Mutating a minibinder against a bacterial HicA toxin

The target was a bacterial HicA family toxin from a type II toxin-antitoxin system, with this sequence: MMRSKHPNKELEAAIRYAELHGWTVHMRPRGKTWGILVCPIKEHGNHLKSIHATPGRPENRAREIRRLVDRCKTETP

The starting design was an 87-residue minibinder: SHRRLVRELLRALREAIATDPDPKVRRDAREFLDFMESPEARRKAAMPEFGPTLGIMARVATRQLRKPNVTADQVANLHEVFADFFQ

In silico complex, binder last:
């Protein structure tokens, strides 16, 4: 099932990067929180990351998502 | 159902409050439990449109809380994610 795109292009790209690496997106109907990313690794406890609909600094939020995805790839269970 | 998964999360928090050797974990687990039992969080958790994602969050949080060596930072992060979700 296709999900809605995030309205911010930088965040949408970071979310797609997360999905490429196995993270799943779980959306919230309308509100400050757009959705939640869940990492694929149960051994880490499945990292959770909130994604806001209209963040004040979307470039920073997108960078955080990419860094978390990259860190999760190298993190020992 | 997501209601069962939320109940299991609350049980995991009570277990951490009662038994974890780290007082920071016990404190953070109590704060998280108090948030989840607040009138606002209970009202939001009962809304059907929140159920699918909340159930997933509750299952994941329960798994994290029950791992050996859960840390206070992990508990605080879970609380923050749930508080954000209800906003």
């Amino acid at each position: 099932m296709m999900r809605s795109k995030h309205p911010n292009k930088e965040l949408e790209a970071a979310i797609r990067y997360a999905e490429l690496h196995g993270w799943t997106v779980h959306m919230r109907p309308r509100g400050k929180t757009w959705g939640i990313l869940v990492c694929p690794i149960k051994e880490h406890g499945n990292h959770l990351k909130s994604i806001h609909a209209t963040p004040g600094r979307p470039e920073n939020r997108a960078r955080e998502i990419r860094r978390l995805v990259d860190r999760c790839k190298t993190e020992t269970p | 159902s997501h209601r069962r998964l939320v109940r299991e999360l609350l049980r995991a928090l009570r277990e951490a409050i009662a038994t974890d050797p780290d007082p920071k974990v016990r404190r953070d687990a109590r704060e998280f439990l108090d948030f989840m039992e607040s009138p606002e969080a209970r009202r939001k958790a009962a809304m059907p449109e929140f159920g699918p994602t909340l159930g997933i969050m509750a299952r994941v949080a329960t798994r994290q809380l029950r791992k050996p060596n859960v840390t206070a930072d992990q508990v605080a992060n879970l609380h923050e994610v749930f508080a954000d979700f209800f906003q």

The site spanned target strands carrying His26, Ile36 and Leu48, along with loops around Arg28, Lys32 and Asn46. The binder's fourth helix ran across it, from Pro29 at one end to Gly45 at the other. Its fifth helix and tail met the target's Leu48, Ile36, Arg28, Lys32 and Thr33.

All structures and binding effects here were computed, and none was tested by experiment. Each variant was built on, and compared with, the working design, meaning the best one so far.

1. R63Q left the binder on par with the working design in predicted binding. Arg63, in the fourth helix, had hydrogen-bonded to the target's Asn46, whereas glutamine only grazed the target's Lys42. That bond therefore seemed dispensable, and the arginine stayed.

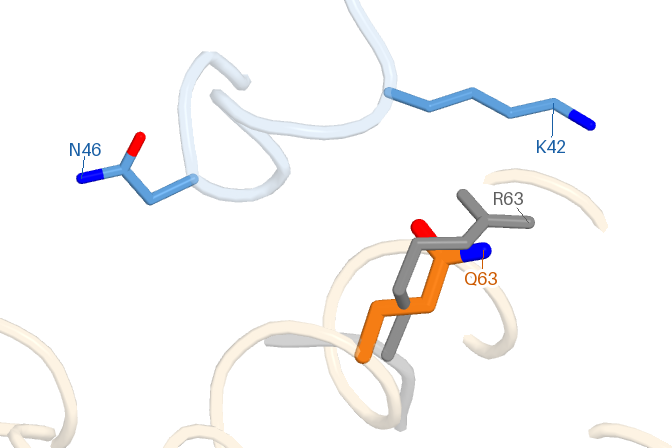
R63Q beside the target's Lys42 and Asn46, with the old side chain in gray, the new in orange and target residues in blue. The close-ups each come from a single predicted structure, whose polar contacts are dashed; the discussion ignores those that don't recur across predictions.

2. E49I gave no change in computed affinity. Isoleucine rested against the target's Pro29 from the fourth helix, just as glutamate had, so the contact apparently needed no charge. Elsewhere the binder's Asp84 gained a hydrogen bond to the target's Ser50, without evident benefit. The mutation was not kept.

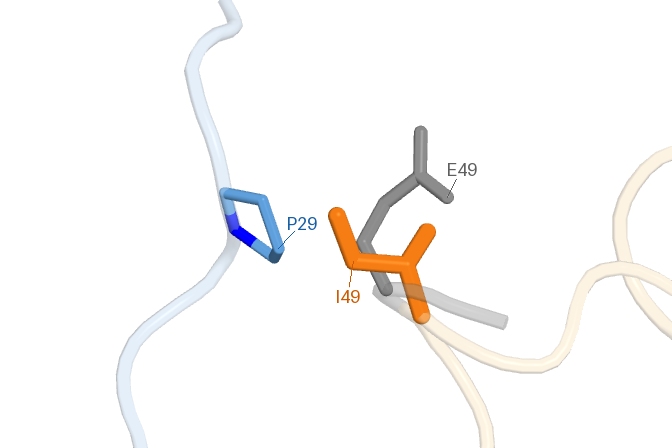
E49I next to the target's Pro29.

3. The V81P variant showed reduced binding in the model and was dropped. Val81 had leaned on the target's Leu48, but with proline the binder could not be placed reliably. Proline lacks a backbone amide hydrogen and may have distorted the fifth helix.

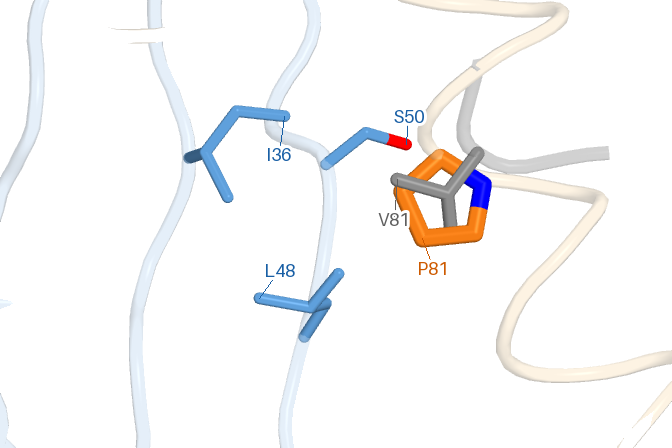
V81P with the target's Ile36, Leu48 and Ser50.

4. Together, R63Y, F85I and Q87N were predicted to weaken binding. Tyr63 traded the bond to the target's Asn46 for contact with its Lys42. Ile85 still met the target's Arg28 but missed its Ile36, and Asn87 lost the backbone hydrogen bond to its Lys32. A looser hold by the binder's far end was plausible, though no single mutation could be blamed. All were discarded.

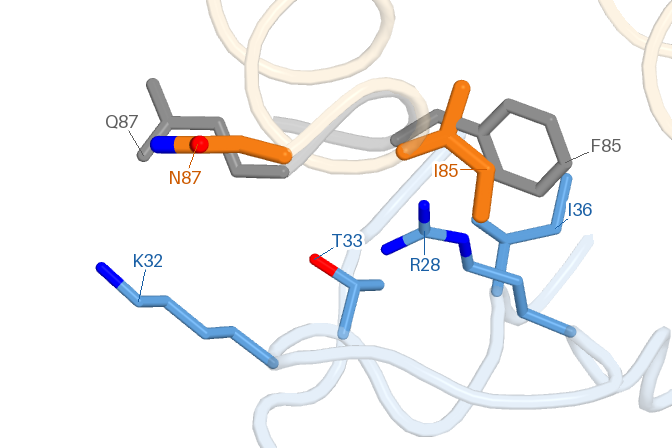
Q87N and F85I near the target's Arg28, Lys32, Thr33 and Ile36.

5. F86L rendered the binder about equally potent in the prediction. Both side chains, at the end of the fifth helix, only brushed the target's Arg28, so there was probably little to gain or lose. Phe86 remained.

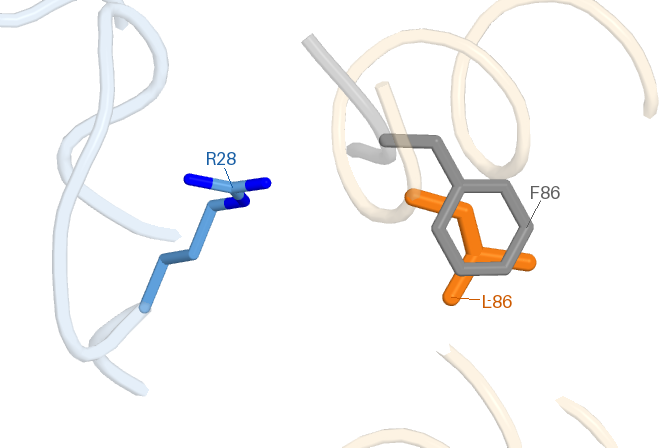
F86L beside the target's Arg28.

6. K67R was expected to make the binder neither tighter nor looser. In the loop after the fourth helix, lysine had hydrogen-bonded to the backbone of the target's Glu43, while arginine lay against its His44. The two contacts seemed interchangeable, and the mutation was set aside.

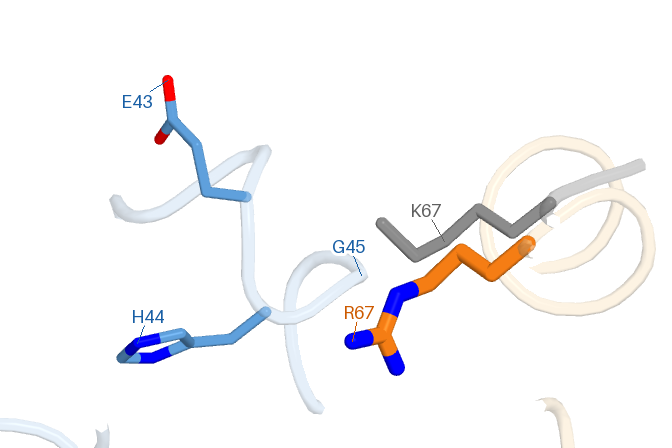
K67R with the target's Glu43, His44 and Gly45.

7. For predicted binding, I17V matched the working design and was not adopted. This first-helix position had no lasting contact with the target before or after, and the binder apparently tolerated losing a methyl group there.

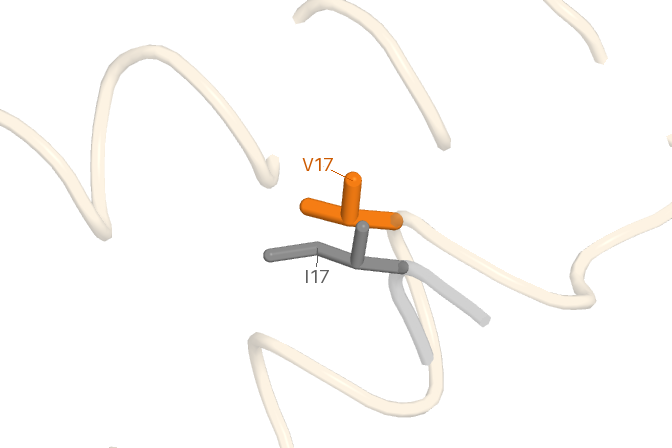
I17V, with no target residue close enough to draw.

8. Q87E brought a gain in computed affinity and entered the working design. The terminal glutamine had reached the target's Arg28 and Lys32 through backbone hydrogen bonds. Glutamate kept the first and replaced the second with packing and a salt bridge to Lys32. Placing an acid against this basic loop probably explained the gain. The bond from the binder's Asp84 to the target's Ser50 also appeared, but it had done so in neutral variants too.

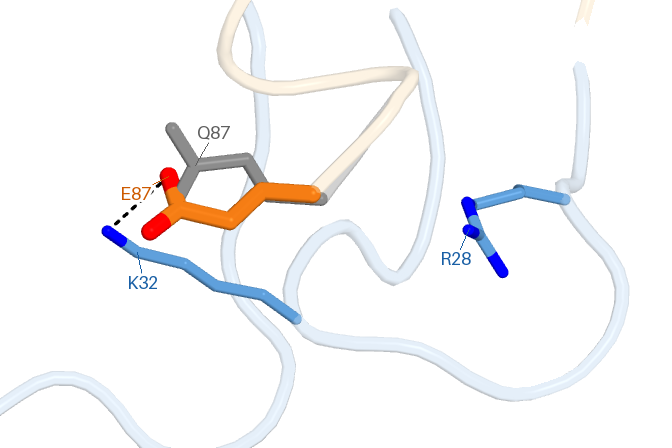
Q87E beside the target's Arg28 and Lys32.

9. The E87N variant showed weaker modelled binding, so glutamate stayed. Shorter and uncharged, asparagine preserved the backbone bond to the target's Arg28 but lost both packing and salt bridge with its Lys32. This supported the idea that the Lys32 pairing mattered.

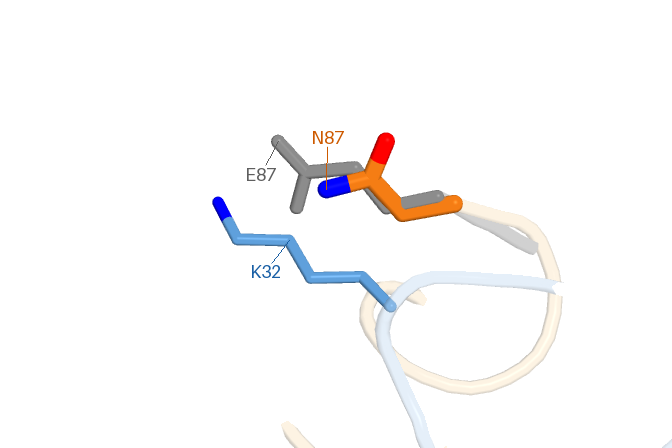
E87N facing the target's Lys32.

10. E49D was predicted to weaken binding and was rejected. Aspartate still touched the target's Pro29, although the binder's Phe85 lost contact with the target's Ile36. The local contacts did not explain the result, but aspartate's poorer fit to helices may have contributed.

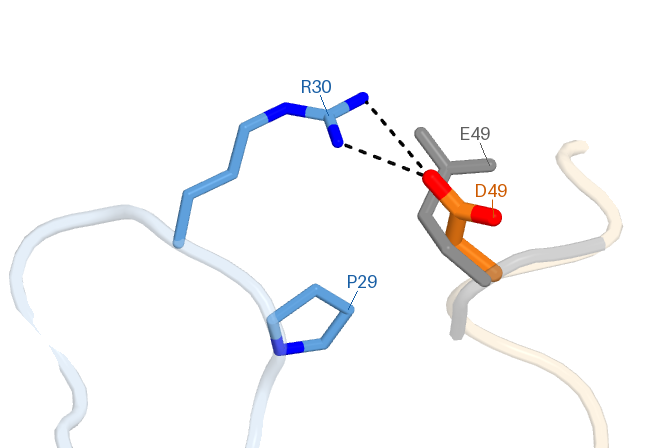
E49D near the target's Pro29 and Arg30.

11. I56V, K67Q and V81F together made the binder more potent in the prediction, and all were carried forward. Val56 maintained contact with the target's His26, while Gln67 merely skimmed the loop around its His44. Where Val81 had reached only Leu48, Phe81 spread over the target's Ile36, Leu48, Lys49 and Ser50. The binder's Asp84 also gained a salt bridge to the target's Lys32. Wider coverage of the strands was an attractive explanation, but no variant isolated it.

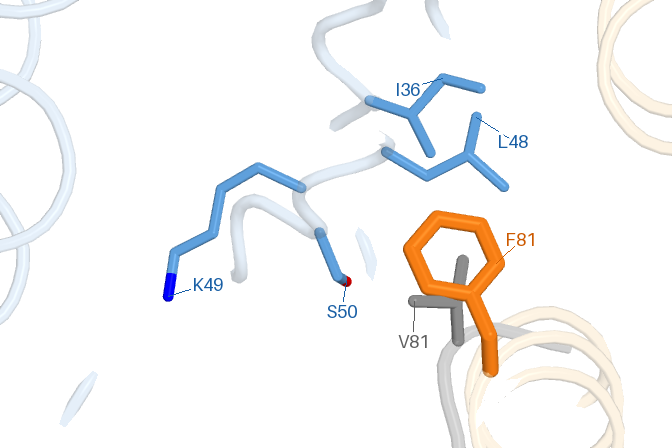
V81F against the target's Ile36, Leu48, Lys49 and Ser50.

12. Q64I, F81N and E87S were expected to make a far looser binder, and none was kept. No dependable complex emerged. The mutations removed the side chain that had hydrogen-bonded to the backbone of the target's Gly45 and Asn46, the ring on its strands, and an acid paired with its Lys32. Any of these losses could have contributed.

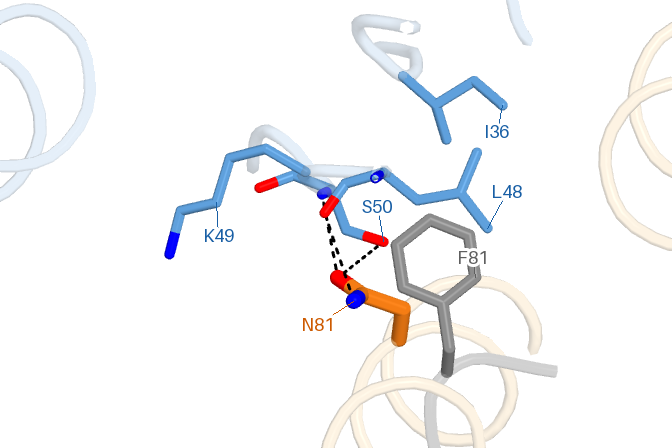
F81N with the target's Ile36, Leu48, Lys49 and Ser50.

13. With Q64V, F81Y and F86H, predicted binding was far inferior to the working design's, which stood. The binder's placement was again uncertain. Valine could not replace Gln64's side-chain hydrogen bonds, tyrosine brought a hydroxyl to a partly hydrophobic patch, and histidine made position 86 more polar. Like the previous variant, this one altered both 64 and 81, leaving their roles entangled.

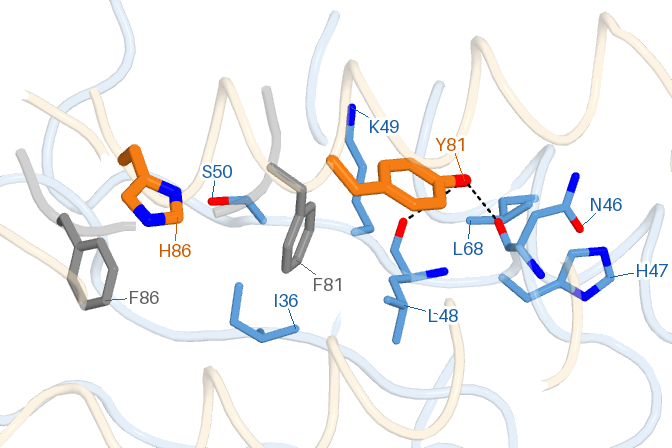
F81Y and F86H, with target residues including Ile36, Leu48, Lys49 and Ser50.

14. F85Y produced no change in computed affinity and was passed over. Tyrosine retained the packing and backbone bond with the target's Arg28 and also reached its Thr33, while the binder's Glu87 lost its backbone bond to that arginine. Either ring seemed to serve.

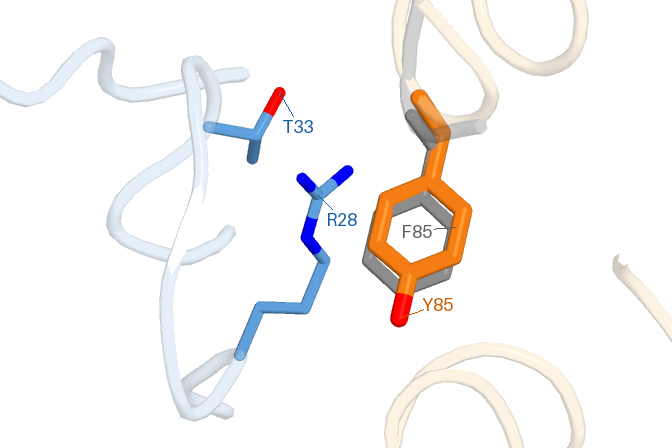
F85Y beside the target's Arg28 and Thr33.

15. The F50L variant showed improved binding in the model and became the working design. Leucine lay against the target's Arg28 from the fourth helix, as phenylalanine had. The contacts offered no clear reason, since the binder's Lys44 came near that like-charged arginine and its Glu87 lost a backbone bond to it. Perhaps the smaller side chain simply fitted more comfortably.

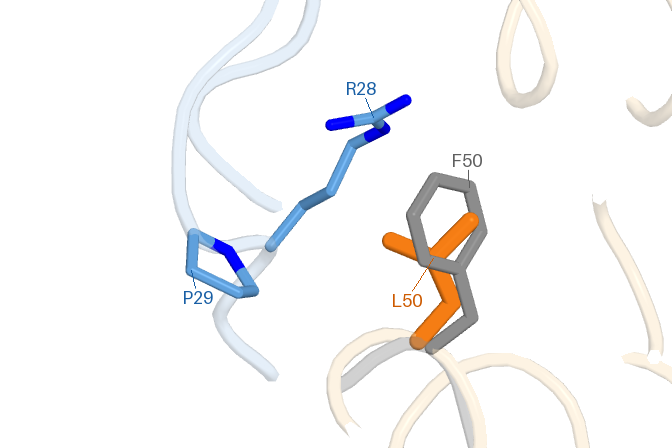
F50L near the target's Arg28 and Pro29.

16. R63V was predicted to weaken binding, and Arg63 was retained. Arginine had by now both lain against the target's Lys42 and bonded to its Asn46, while valine held neither. Because glutamine had earlier given up the bond harmlessly, side-chain length or helix preference may have mattered more than the bond itself.

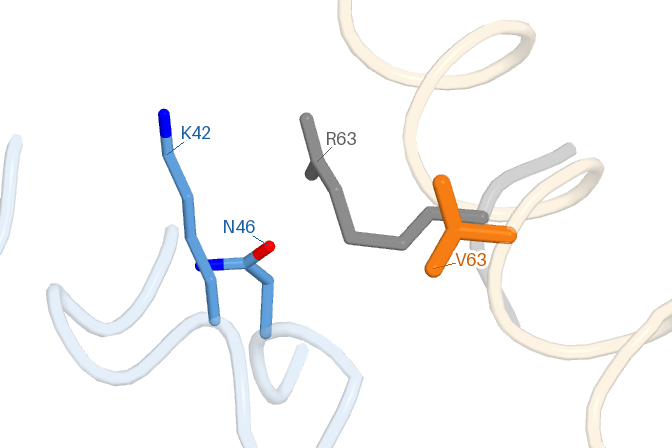
R63V with the target's Lys42 and Asn46.

17. E87L rendered the binder less potent in the prediction and was dropped. Leucine touched the target's Lys32 but could not form glutamate's salt bridge. Taken with glutamine and asparagine, this suggested that negative charge was what counted here.

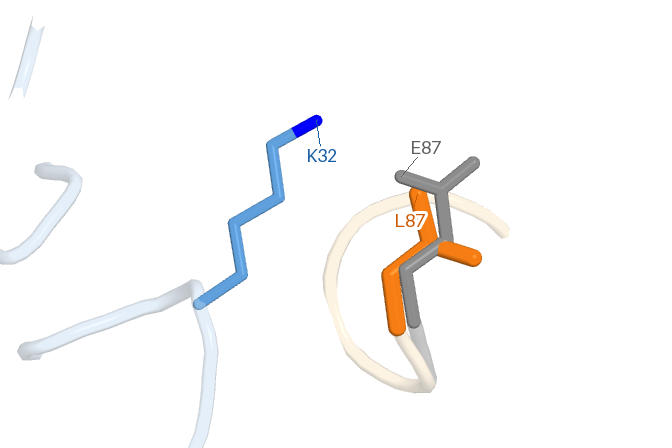
E87L facing the target's Lys32.

18. L50I, T53A and F86I were expected to loosen binding greatly and were discarded. The model yielded no trustworthy arrangement. Thr53 had contacted the target's His26 and Ile36 and hydrogen-bonded to its Met27 backbone, a role alanine was poorly equipped to fill. However, the branched isoleucines at two positions beside the target's Arg28 could also have been responsible.

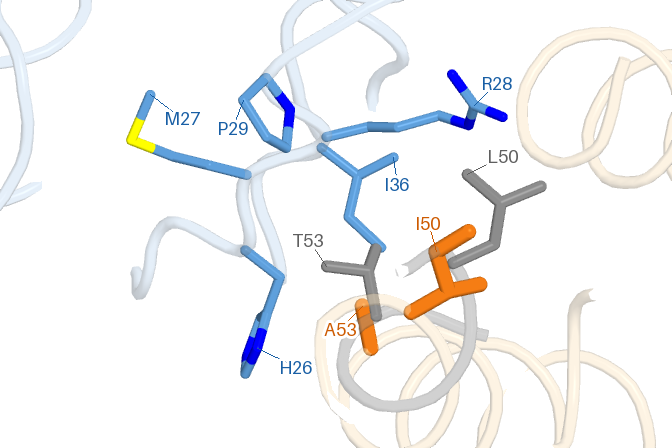
T53A and L50I among the target's His26, Met27, Arg28, Pro29 and Ile36.

19. E49K left predicted binding level with the working design and was not taken up. Glutamate had by this stage formed a salt bridge with the target's Arg30. Lysine lost it but still rested on Pro29, while the binder's Glu87 regained its backbone bond to the target's Arg28. Even reversed charge was tolerated, suggesting that this bridge added little.

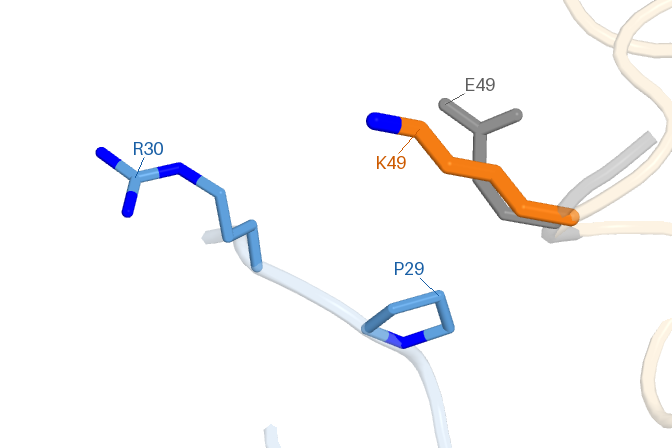
E49K near the target's Pro29 and Arg30.

The best design overall was variant 15, carrying F50L, I56V, K67Q, V81F and Q87E. It was predicted to bind far better than the start, with a confidently modelled interface: SHRRLVRELLRALREAIATDPDPKVRRDAREFLDFMESPEARRKAAMPELGPTLGVMARVATRQLRQPNVTADQVANLHEFFADFFE

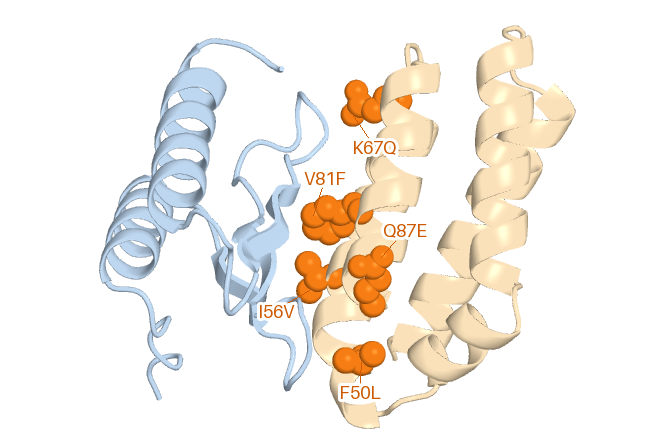
The final complex, with the target in pale blue, the binder in pale orange and side chains changed from the start as orange spheres.

For this target, the predictions most clearly favored an acid at binder position 87, paired with the target's Lys32, and leucine over phenylalanine at 50, against its Arg28. They also favored a design with Phe81 covering the target's strands, although that mutation arrived with two others. The best design retained Thr53 and Gln64, which hydrogen-bonded to the target's backbone, and a hydrophobic face of Val56, Met57 and Val60, none of them tested alone.

Binder position 85 accepted either phenylalanine or tyrosine, 63 a long polar side chain, and 49 a range of charges. The predictions argued against proline at 81, aspartate at 49, valine at 63 and uncharged residues at 87. The largest predicted losses came from combinations that replaced Gln64 and Phe81 together, or Thr53 along with Leu50 and Phe86.